The target is a DUF59 domain-containing protein from Candidatus Bathyarchaeota archaeon.

Target sequence, possibly a single domain: MRWNPSHPVCEETFKTCPLANSSMRRPLMDKDTVMEVLGKVYDPEYPLSVTELKIVEEEDIDISDEGLTVQFKPTTPYCPMGGIIGILIKYALEKKLGIPVKVKVKSGSHVQEEIFNEMLNQEDKYREILKKLEDSGILKSCVSF

Starting minibinder: QSFARAFLRALRGSGAAALEFHALYAAHAGPRPRAAFRLIIDDLGAEIRRELRRRMRSRDPDVRRKARGYDLLFRIYQ

In silico complex, binder last:
């Protein structure tokens, strides 16, 4: 089972893989699905999801032949949690959707956007910080699946 | 008063206290979050560590989540 826009959940645990059972294709992913996943991702500082806080809105999601890209806007331009929020979004989407996801700070929305984008774009840095989120209990606290 | 006191108010308080802390954080951090968190710890580190530990054991999941988030920031930027 491999990432494919035409096969939304074609994994060994899913009996209804379109290629296995039929020539019909099902949409793999759309913005509503992305928003539904993000509705279960919570801000560490506020008791609300990243969608309720408008940290990610539908227009911030780009689905194309090149893949899924999500922009996010921290709650303020100075929010010290901005980098953690980006990692939570990337982790939650990759975990739930089973595909690589590019996550970046919406241009102009945070004073540290370059630093956060560097952390999100460098796989070894991303994995290092993600490990700290796991060990601290933040992943379980903020990602409700 | 101090930048560290603003952090404690944000940790203990409402969204208004968080906004005040965010503004002071911007003034002290610039492009360097590590320096900002160092100033906080150098000033009130023992009190902050006790408060974070207590709140991470809170029965309120929102209180625990916020405390875990800030505790992680101090570990990242130490």
């Amino acid at each position: 089972m491999r990432w494919n826009p035409s096969h939304p959940v074609c994994e060994e645990t899913f009996k209804t893989c379109p290629l296995a059972n039929s020539s019909m294709r099902r949409p793999l992913m759309d913005k509503d699905t992305v928003m539904e996943v993000l509705g279960k991702v919570y801000d560490p500082e506020y008791p609300l999801s990243v969608t309720e806080l408008k940290i990610v809105e539908e227009e911030d999601i780009d689905i194309s032949d090149e893949g899924l890209t999500v922009q996010f806007k921290p709650t303020t331009p100075y929010c010290p949690m901005g980098g953690i929020i980006g990692i939570l979004i990337k982790y939650a989407l990759e975990k739930k959707l089973g595909i690589p996801v590019k996550v970046k700070v919406k241009s102009g929305s945070h004073v540290q956007e370059e630093i956060f984008n560097e952390m999100l774009n460098q796989e070894d840095k991303y994995r290092e910080i993600l490990k700290k989120l796991e060990d601290s209990g933040i992943l379980k606290s903020c990602v409700s699946f | 008063q101090s930048f560290a006191r603003a952090f404690l108010r944000a940790l203990r308080g409402s969204g208004a206290a968080a906004l005040e802390f965010h503004a002071l954080y911007a003034a002290h951090a610039g492009p360097r979050p590590r320096a900002a968190f160092r100033l906080i710890i150098d000033d009130l580190g023992a009190e902050i560590r006790r408060e974070l530990r207590r709140r991470m054991r809170s029965r309120d999941p929102d209180v625990r989540r916020k405390a875990r988030g800030y505790d992680l920031l101090f570990r990242i930027y130490q």

Every structure and outcome here reflects a prediction model's view of the interface, not a lab measurement.

The first design changes the binder's tyrosine 25 to arginine. Tyr25, in helix 2, rests against the target's Pro80. The model says the change greatly weakens the interface, and it cannot place the variant reliably. A flat aromatic ring probably covers the proline better than a flexible, charged chain can.

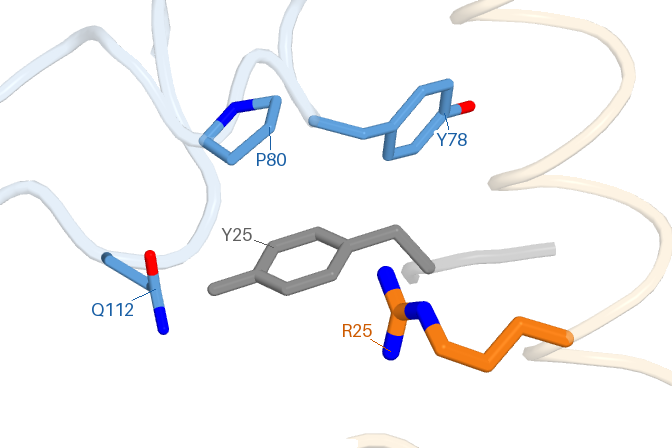
Tyrosine 25 to arginine, with the old side chain gray, the new one orange, and the target's Tyr78, Pro80 and Gln112 blue. Throughout, dashed lines are the polar contacts of just the one model drawn; the text counts only contacts that most of the models share.

Made again from the starting binder, the next design changes lysine 66 to arginine and leucine 73 to alanine, both in helix 4. Lys66 touches the target's Glu45 and shares a backbone hydrogen bond with its Pro44, while Leu73 meets the target's Pro80, Met81 and Ile84. This variant should bind far less tightly, and no dependable arrangement emerges. Lost hydrophobic packing is a plausible cause, but either change could be responsible.

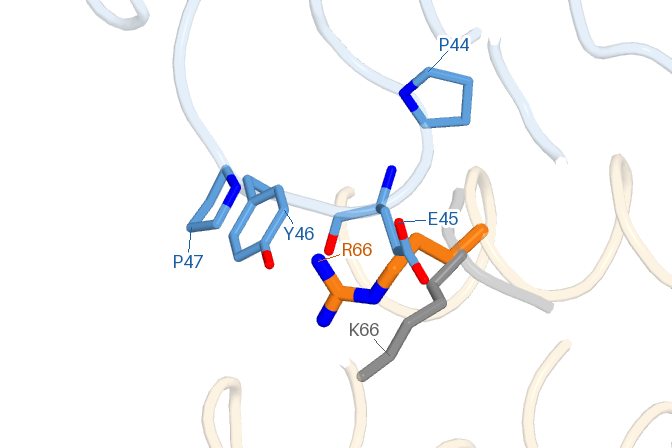
Lysine 66 to arginine, beside the target's Pro44 and Glu45.

Leucine 72 to aspartate alters a helix 4 residue that lies against the target's Ile84, Lys132 and Leu133. Against the starting binder, this design loses heavily on predicted affinity. Its placement is uncertain, but burying a carboxylate among nonpolar groups likely costs more than pairing with Lys132 could repay.

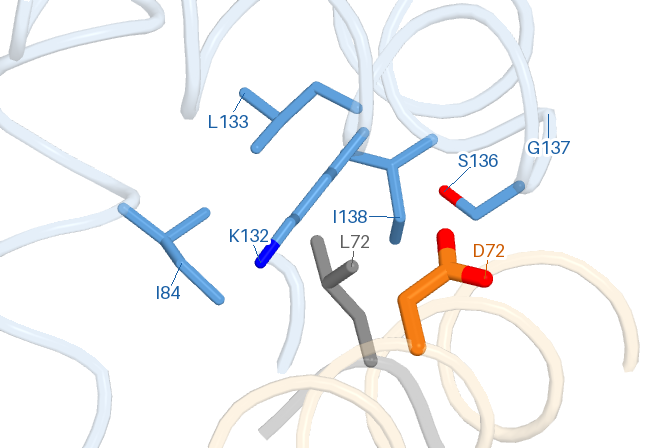
Leucine 72 to aspartate, among the target's Ile84, Lys132 and Leu133.

Another design changes histidine 22 to methionine. From helix 2, His22 hydrogen bonds to the target's Glu45 and Thr76 and touches its Cys79 and Pro80. With methionine present, the binder's hold is expected to loosen sharply. The model finds no convincing fit, perhaps because methionine cannot replace those hydrogen bonds.

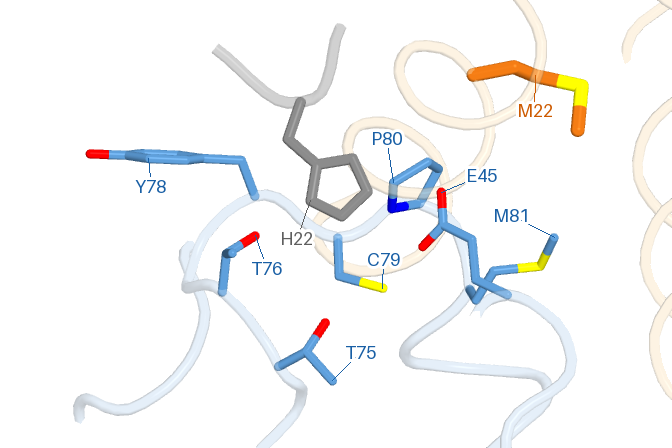
Histidine 22 to methionine, near the target's Glu45, Thr76, Cys79 and Pro80.

Leucine 72 to histidine revisits the contact with the target's Ile84, Lys132 and Leu133. With histidine in place, predicted binding is much weaker than for the starting binder, and the complex is poorly defined. A polar ring seems ill suited to this greasy patch.

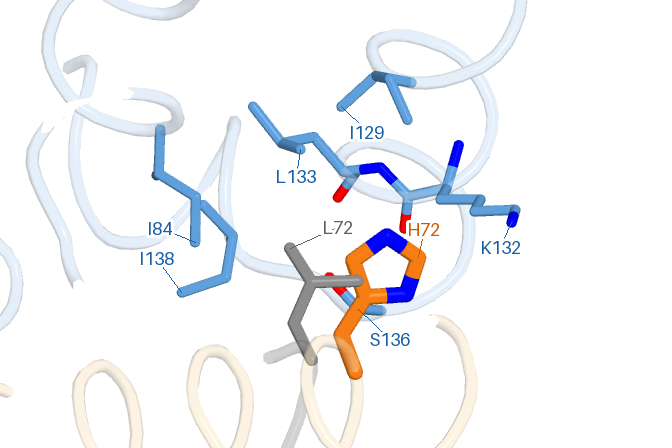
Leucine 72 to histidine, facing the target's Ile84, Lys132 and Leu133.

Leucine 73 to tyrosine replaces the side chain covering the target's Pro80, Met81 and Ile84. The model reports a much weaker interface and settles on no clear binding position. The longer, rigid ring may not fit where leucine does.

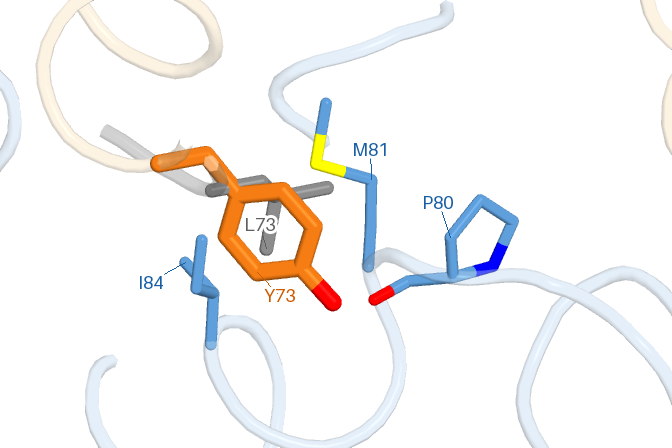
Leucine 73 to tyrosine, beside the target's Pro80, Met81 and Ile84.

Next comes alanine 26 to methionine, where helix 2 meets the target's Tyr78. The variant should bind far less tightly than the starting binder, which is still the best design so far. No trustworthy contacts emerge, but there may be room here for little more than a methyl group.

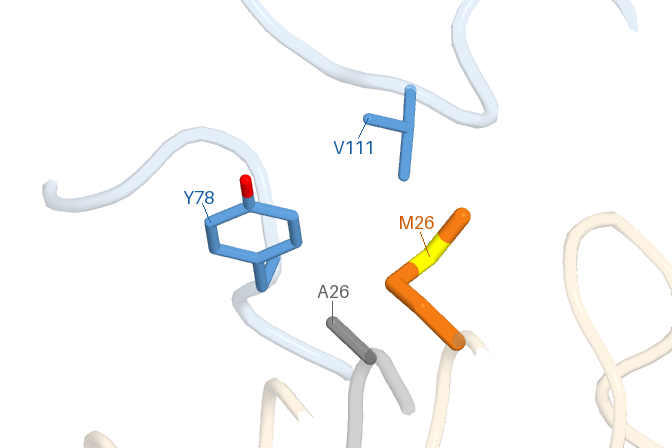
Alanine 26 to methionine, with the target's Tyr78 and Val111.

Leucine 72 to isoleucine reshapes the residue touching the target's Ile84, Lys132 and Leu133. This design wins on predicted affinity by a wide margin and becomes the best design so far. Ile72 keeps the same partners, while the binder's Phe21, Tyr25 and Pro33 gain contacts with the target's Pro80, Gln112 and Ile115, respectively. The binder's Lys66 and Arg68 lose hydrogen bonds, and its Leu73 loses touch with the target's Ile84. Branching closer to the backbone may let the helices settle better while keeping the site nonpolar.

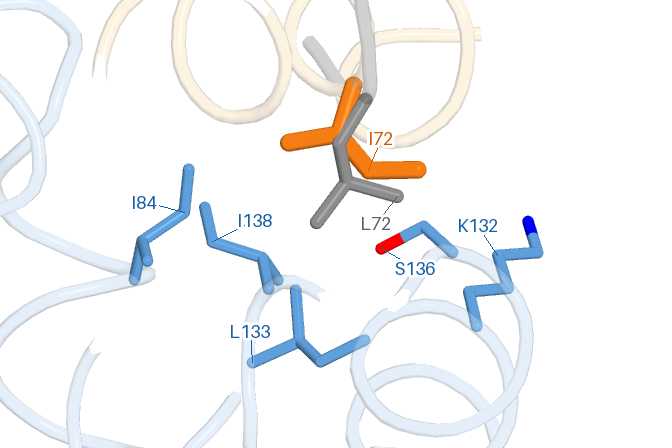
Leucine 72 to isoleucine, among the target's Ile84, Lys132 and Leu133.

With Ile72 carried forward, the next design changes alanine 23 to arginine. Ala23, in helix 2, has no consistent partner on the target. With arginine present, the binder's hold is expected to stay about the same, and the change is not kept. Arg23 finds no regular partner either, which probably explains the tie.

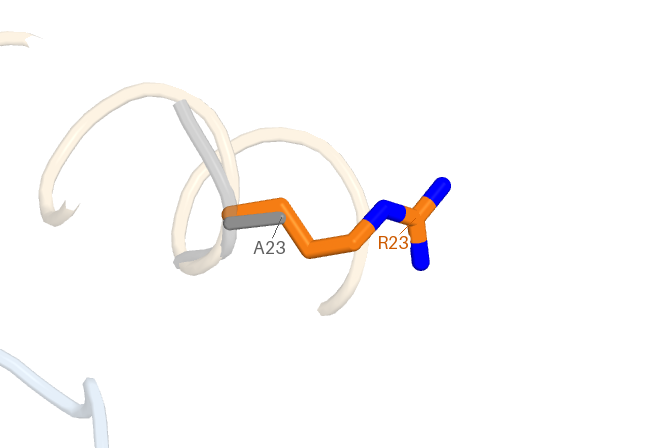
Alanine 23 to arginine, with no target residue close enough to draw.

Histidine 22 to asparagine replaces a ring that hydrogen bonds to the target's Glu45 and Thr76 and now lies against its Tyr78, Cys79 and Pro80. With asparagine in place, computed binding is far weaker than for the best design so far, with no reliable placement. Though polar, asparagine may be too short to reproduce the ring's bonding and packing.

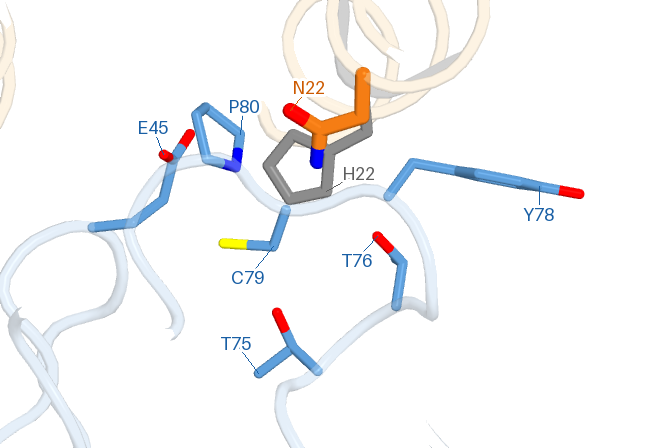
Histidine 22 to asparagine, near the target's Glu45, Thr76 and Tyr78.

Another design pairs alanine 23 to arginine with isoleucine 40 to leucine, in helix 3. Neither original residue consistently touches the target. The model says the pair strengthens the interface, and both changes are carried forward. Arg23 grazes the target's Tyr78, Leu40 has no regular target partner, and the binder's Arg68 and Leu73 regain their contacts with the target's Ser141 and Ile84. Contacts with the target's Gly137 and Pro80 backbone are lost. Since Arg23 alone ties, Leu40 likely contributes, perhaps through the binder's internal packing, though it may need Arg23 alongside.

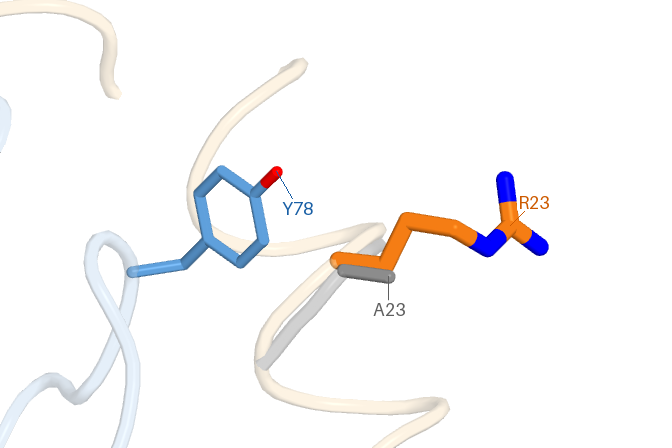
Alanine 23 to arginine, beside the target's Tyr78.

Tyrosine 70 to lysine alters a helix 4 residue that hydrogen bonds to the target's Glu45 and leans on both Glu45 and Met81. The variant should bind much less tightly than the best design so far, and the model cannot position it with confidence. Lysine could pair with the glutamate, but probably cannot replace the ring's packing.

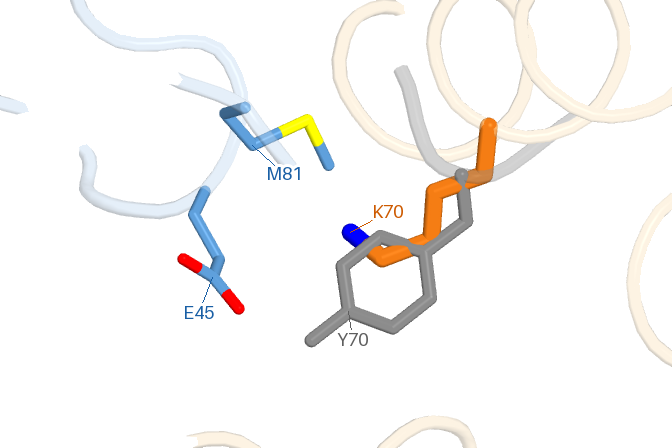
Tyrosine 70 to lysine, with the target's Glu45 and Met81.

Lysine 66 to glutamine changes the residue that touches the target's Glu45 and bonds, backbone to backbone, with its Pro44. Against the best design so far, this one loses on predicted affinity. Gln66 keeps both contacts and adds a hydrogen bond to the Glu45 backbone, while the binder's Arg75 loses one to the target's Lys132. Removing a positive charge near the glutamate may outweigh the new bond.

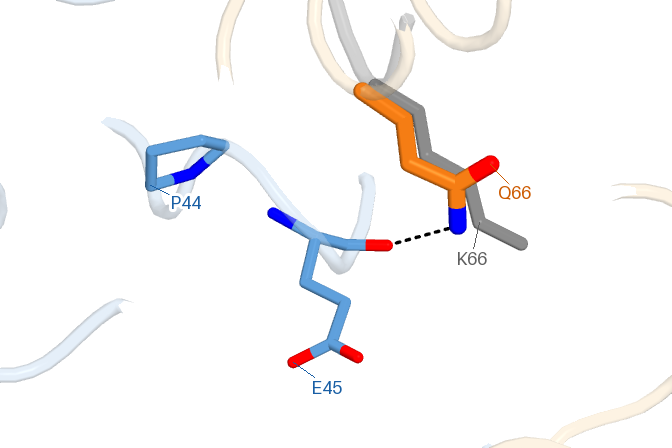
Lysine 66 to glutamine, beside the target's Pro44 and Glu45.

The next design changes arginine 65 to lysine and isoleucine 76 to glutamate, both in helix 4. Arg65 touches the target's Tyr42, Pro44, Ser141 and Cys142, and Ile76 meets the target's Ile84 and Ile129. With both changes present, the binder's hold is predicted to loosen greatly, leaving no clear bound arrangement. A charge between two isoleucines is a likely penalty, but the effects cannot be separated.

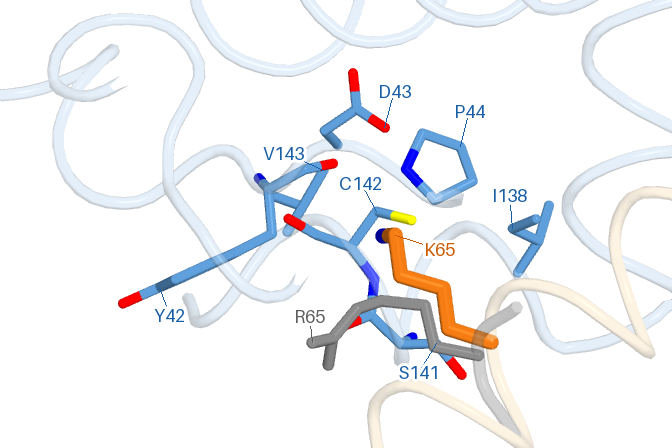
Arginine 65 to lysine, near the target's Tyr42, Pro44, Ser141 and Cys142.

Arginine 65 to phenylalanine alters only the residue facing the target's Tyr42, Pro44, Ser141 and Cys142. With phenylalanine in place, modelled binding is far weaker than for the best design so far, and the placement is doubtful. This partly polar site may need arginine's reach and charged tip.

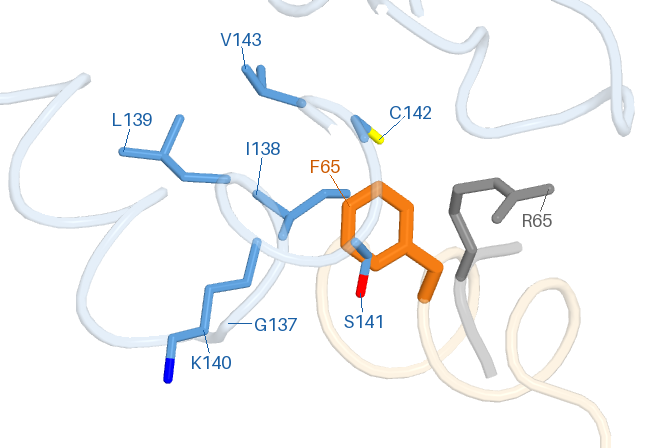
Arginine 65 to phenylalanine, near the target's Ile138, Ser141 and Cys142.

Isoleucine 72 to alanine shortens the side chain against the target's Ile84, Lys132 and Leu133. The model says this strengthens the interface, making it the best design so far. Ala72 only brushes the target's Ile84, Leu133, Ser136 and Ile138. The binder's Arg68 regains the target's Gly137, and Arg75 trades its hydrogen bond to the target's Lys132 for contact with Ser136. A small nonpolar residue may let helix 4 sit more snugly.

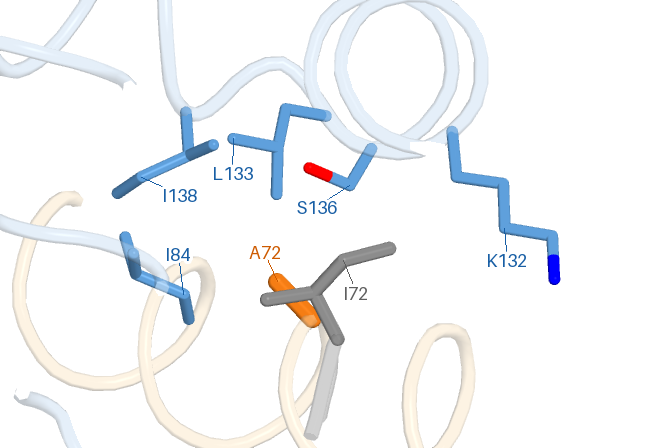
Isoleucine 72 to alanine, among the target's Ile84, Leu133, Ser136 and Ile138.

Keeping Ala72, another design changes lysine 66 to histidine and leucine 73 to tryptophan. Lys66 now just skims the target's Pro44 and Glu45, while Leu73 covers the target's Pro80, Met81 and Ile84. The variant should bind far less tightly than the best design so far. His66 bonds to the Pro44 backbone and touches Glu45, but Trp73 misses Ile84, and the binder's Arg68 loses the target's Ile138. Tryptophan's bulk or lysine's lost charge could each contribute.

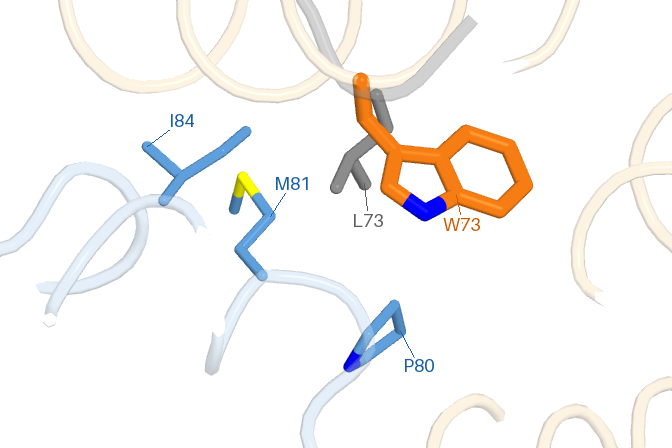
Leucine 73 to tryptophan, beside the target's Pro80, Met81 and Ile84.

Glycine 15 to tyrosine adds a side chain where helix 2 lightly touches the target's Tyr46. Against the best design so far, this one loses heavily on predicted affinity. Tyr15 finds no lasting partner, and the binder shifts, so that its Phe21, His22 and Arg68 lose packing against the target's Pro80, Glu45 and Gly137, respectively. Glycine probably permits a close approach that the ring blocks.

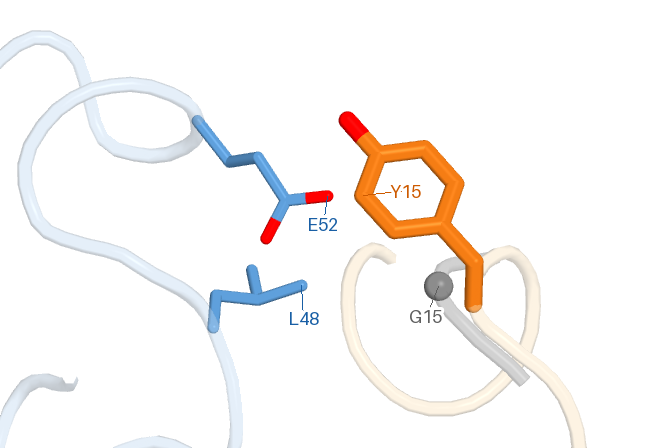
Glycine 15 to tyrosine, with the target's Leu48 and Glu52.

The best design overall carries alanine 23 to arginine, isoleucine 40 to leucine and leucine 72 to alanine. Its interface is modelled with confidence, and it is predicted to bind far better than the starting binder.

Final sequence: QSFARAFLRALRGSGAAALEFHRLYAAHAGPRPRAAFRLLIDDLGAEIRRELRRRMRSRDPDVRRKARGYDALFRIYQ

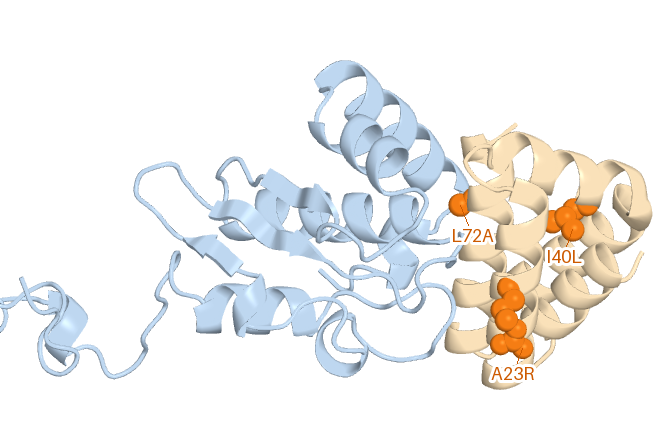
The final complex, with the target pale blue, the binder pale orange and the changed side chains as orange spheres.

The predictions favor a binder whose helices 2 and 4 surround the target's Pro80 and Met81. On the binder's helix 2, they favor His22 for hydrogen bonds to the target's Glu45 and Thr76, an aromatic ring at 25, and small residues at 15 and 26. On helix 4, they favor Arg65, Tyr70, probably Lys66, and aliphatic side chains at 73 and 76 against the target's Ile84, although 76 is never changed alone. Position 72 does best when nonpolar, with alanine ahead of isoleucine and isoleucine ahead of leucine. Arg23 and Leu40 help as a pair despite little direct contact. The predictions argue against polar or charged groups at 72, large rings at 73, added bulk at 15 or 26, and trading the rings at 22, 25 and 70 for flexible chains.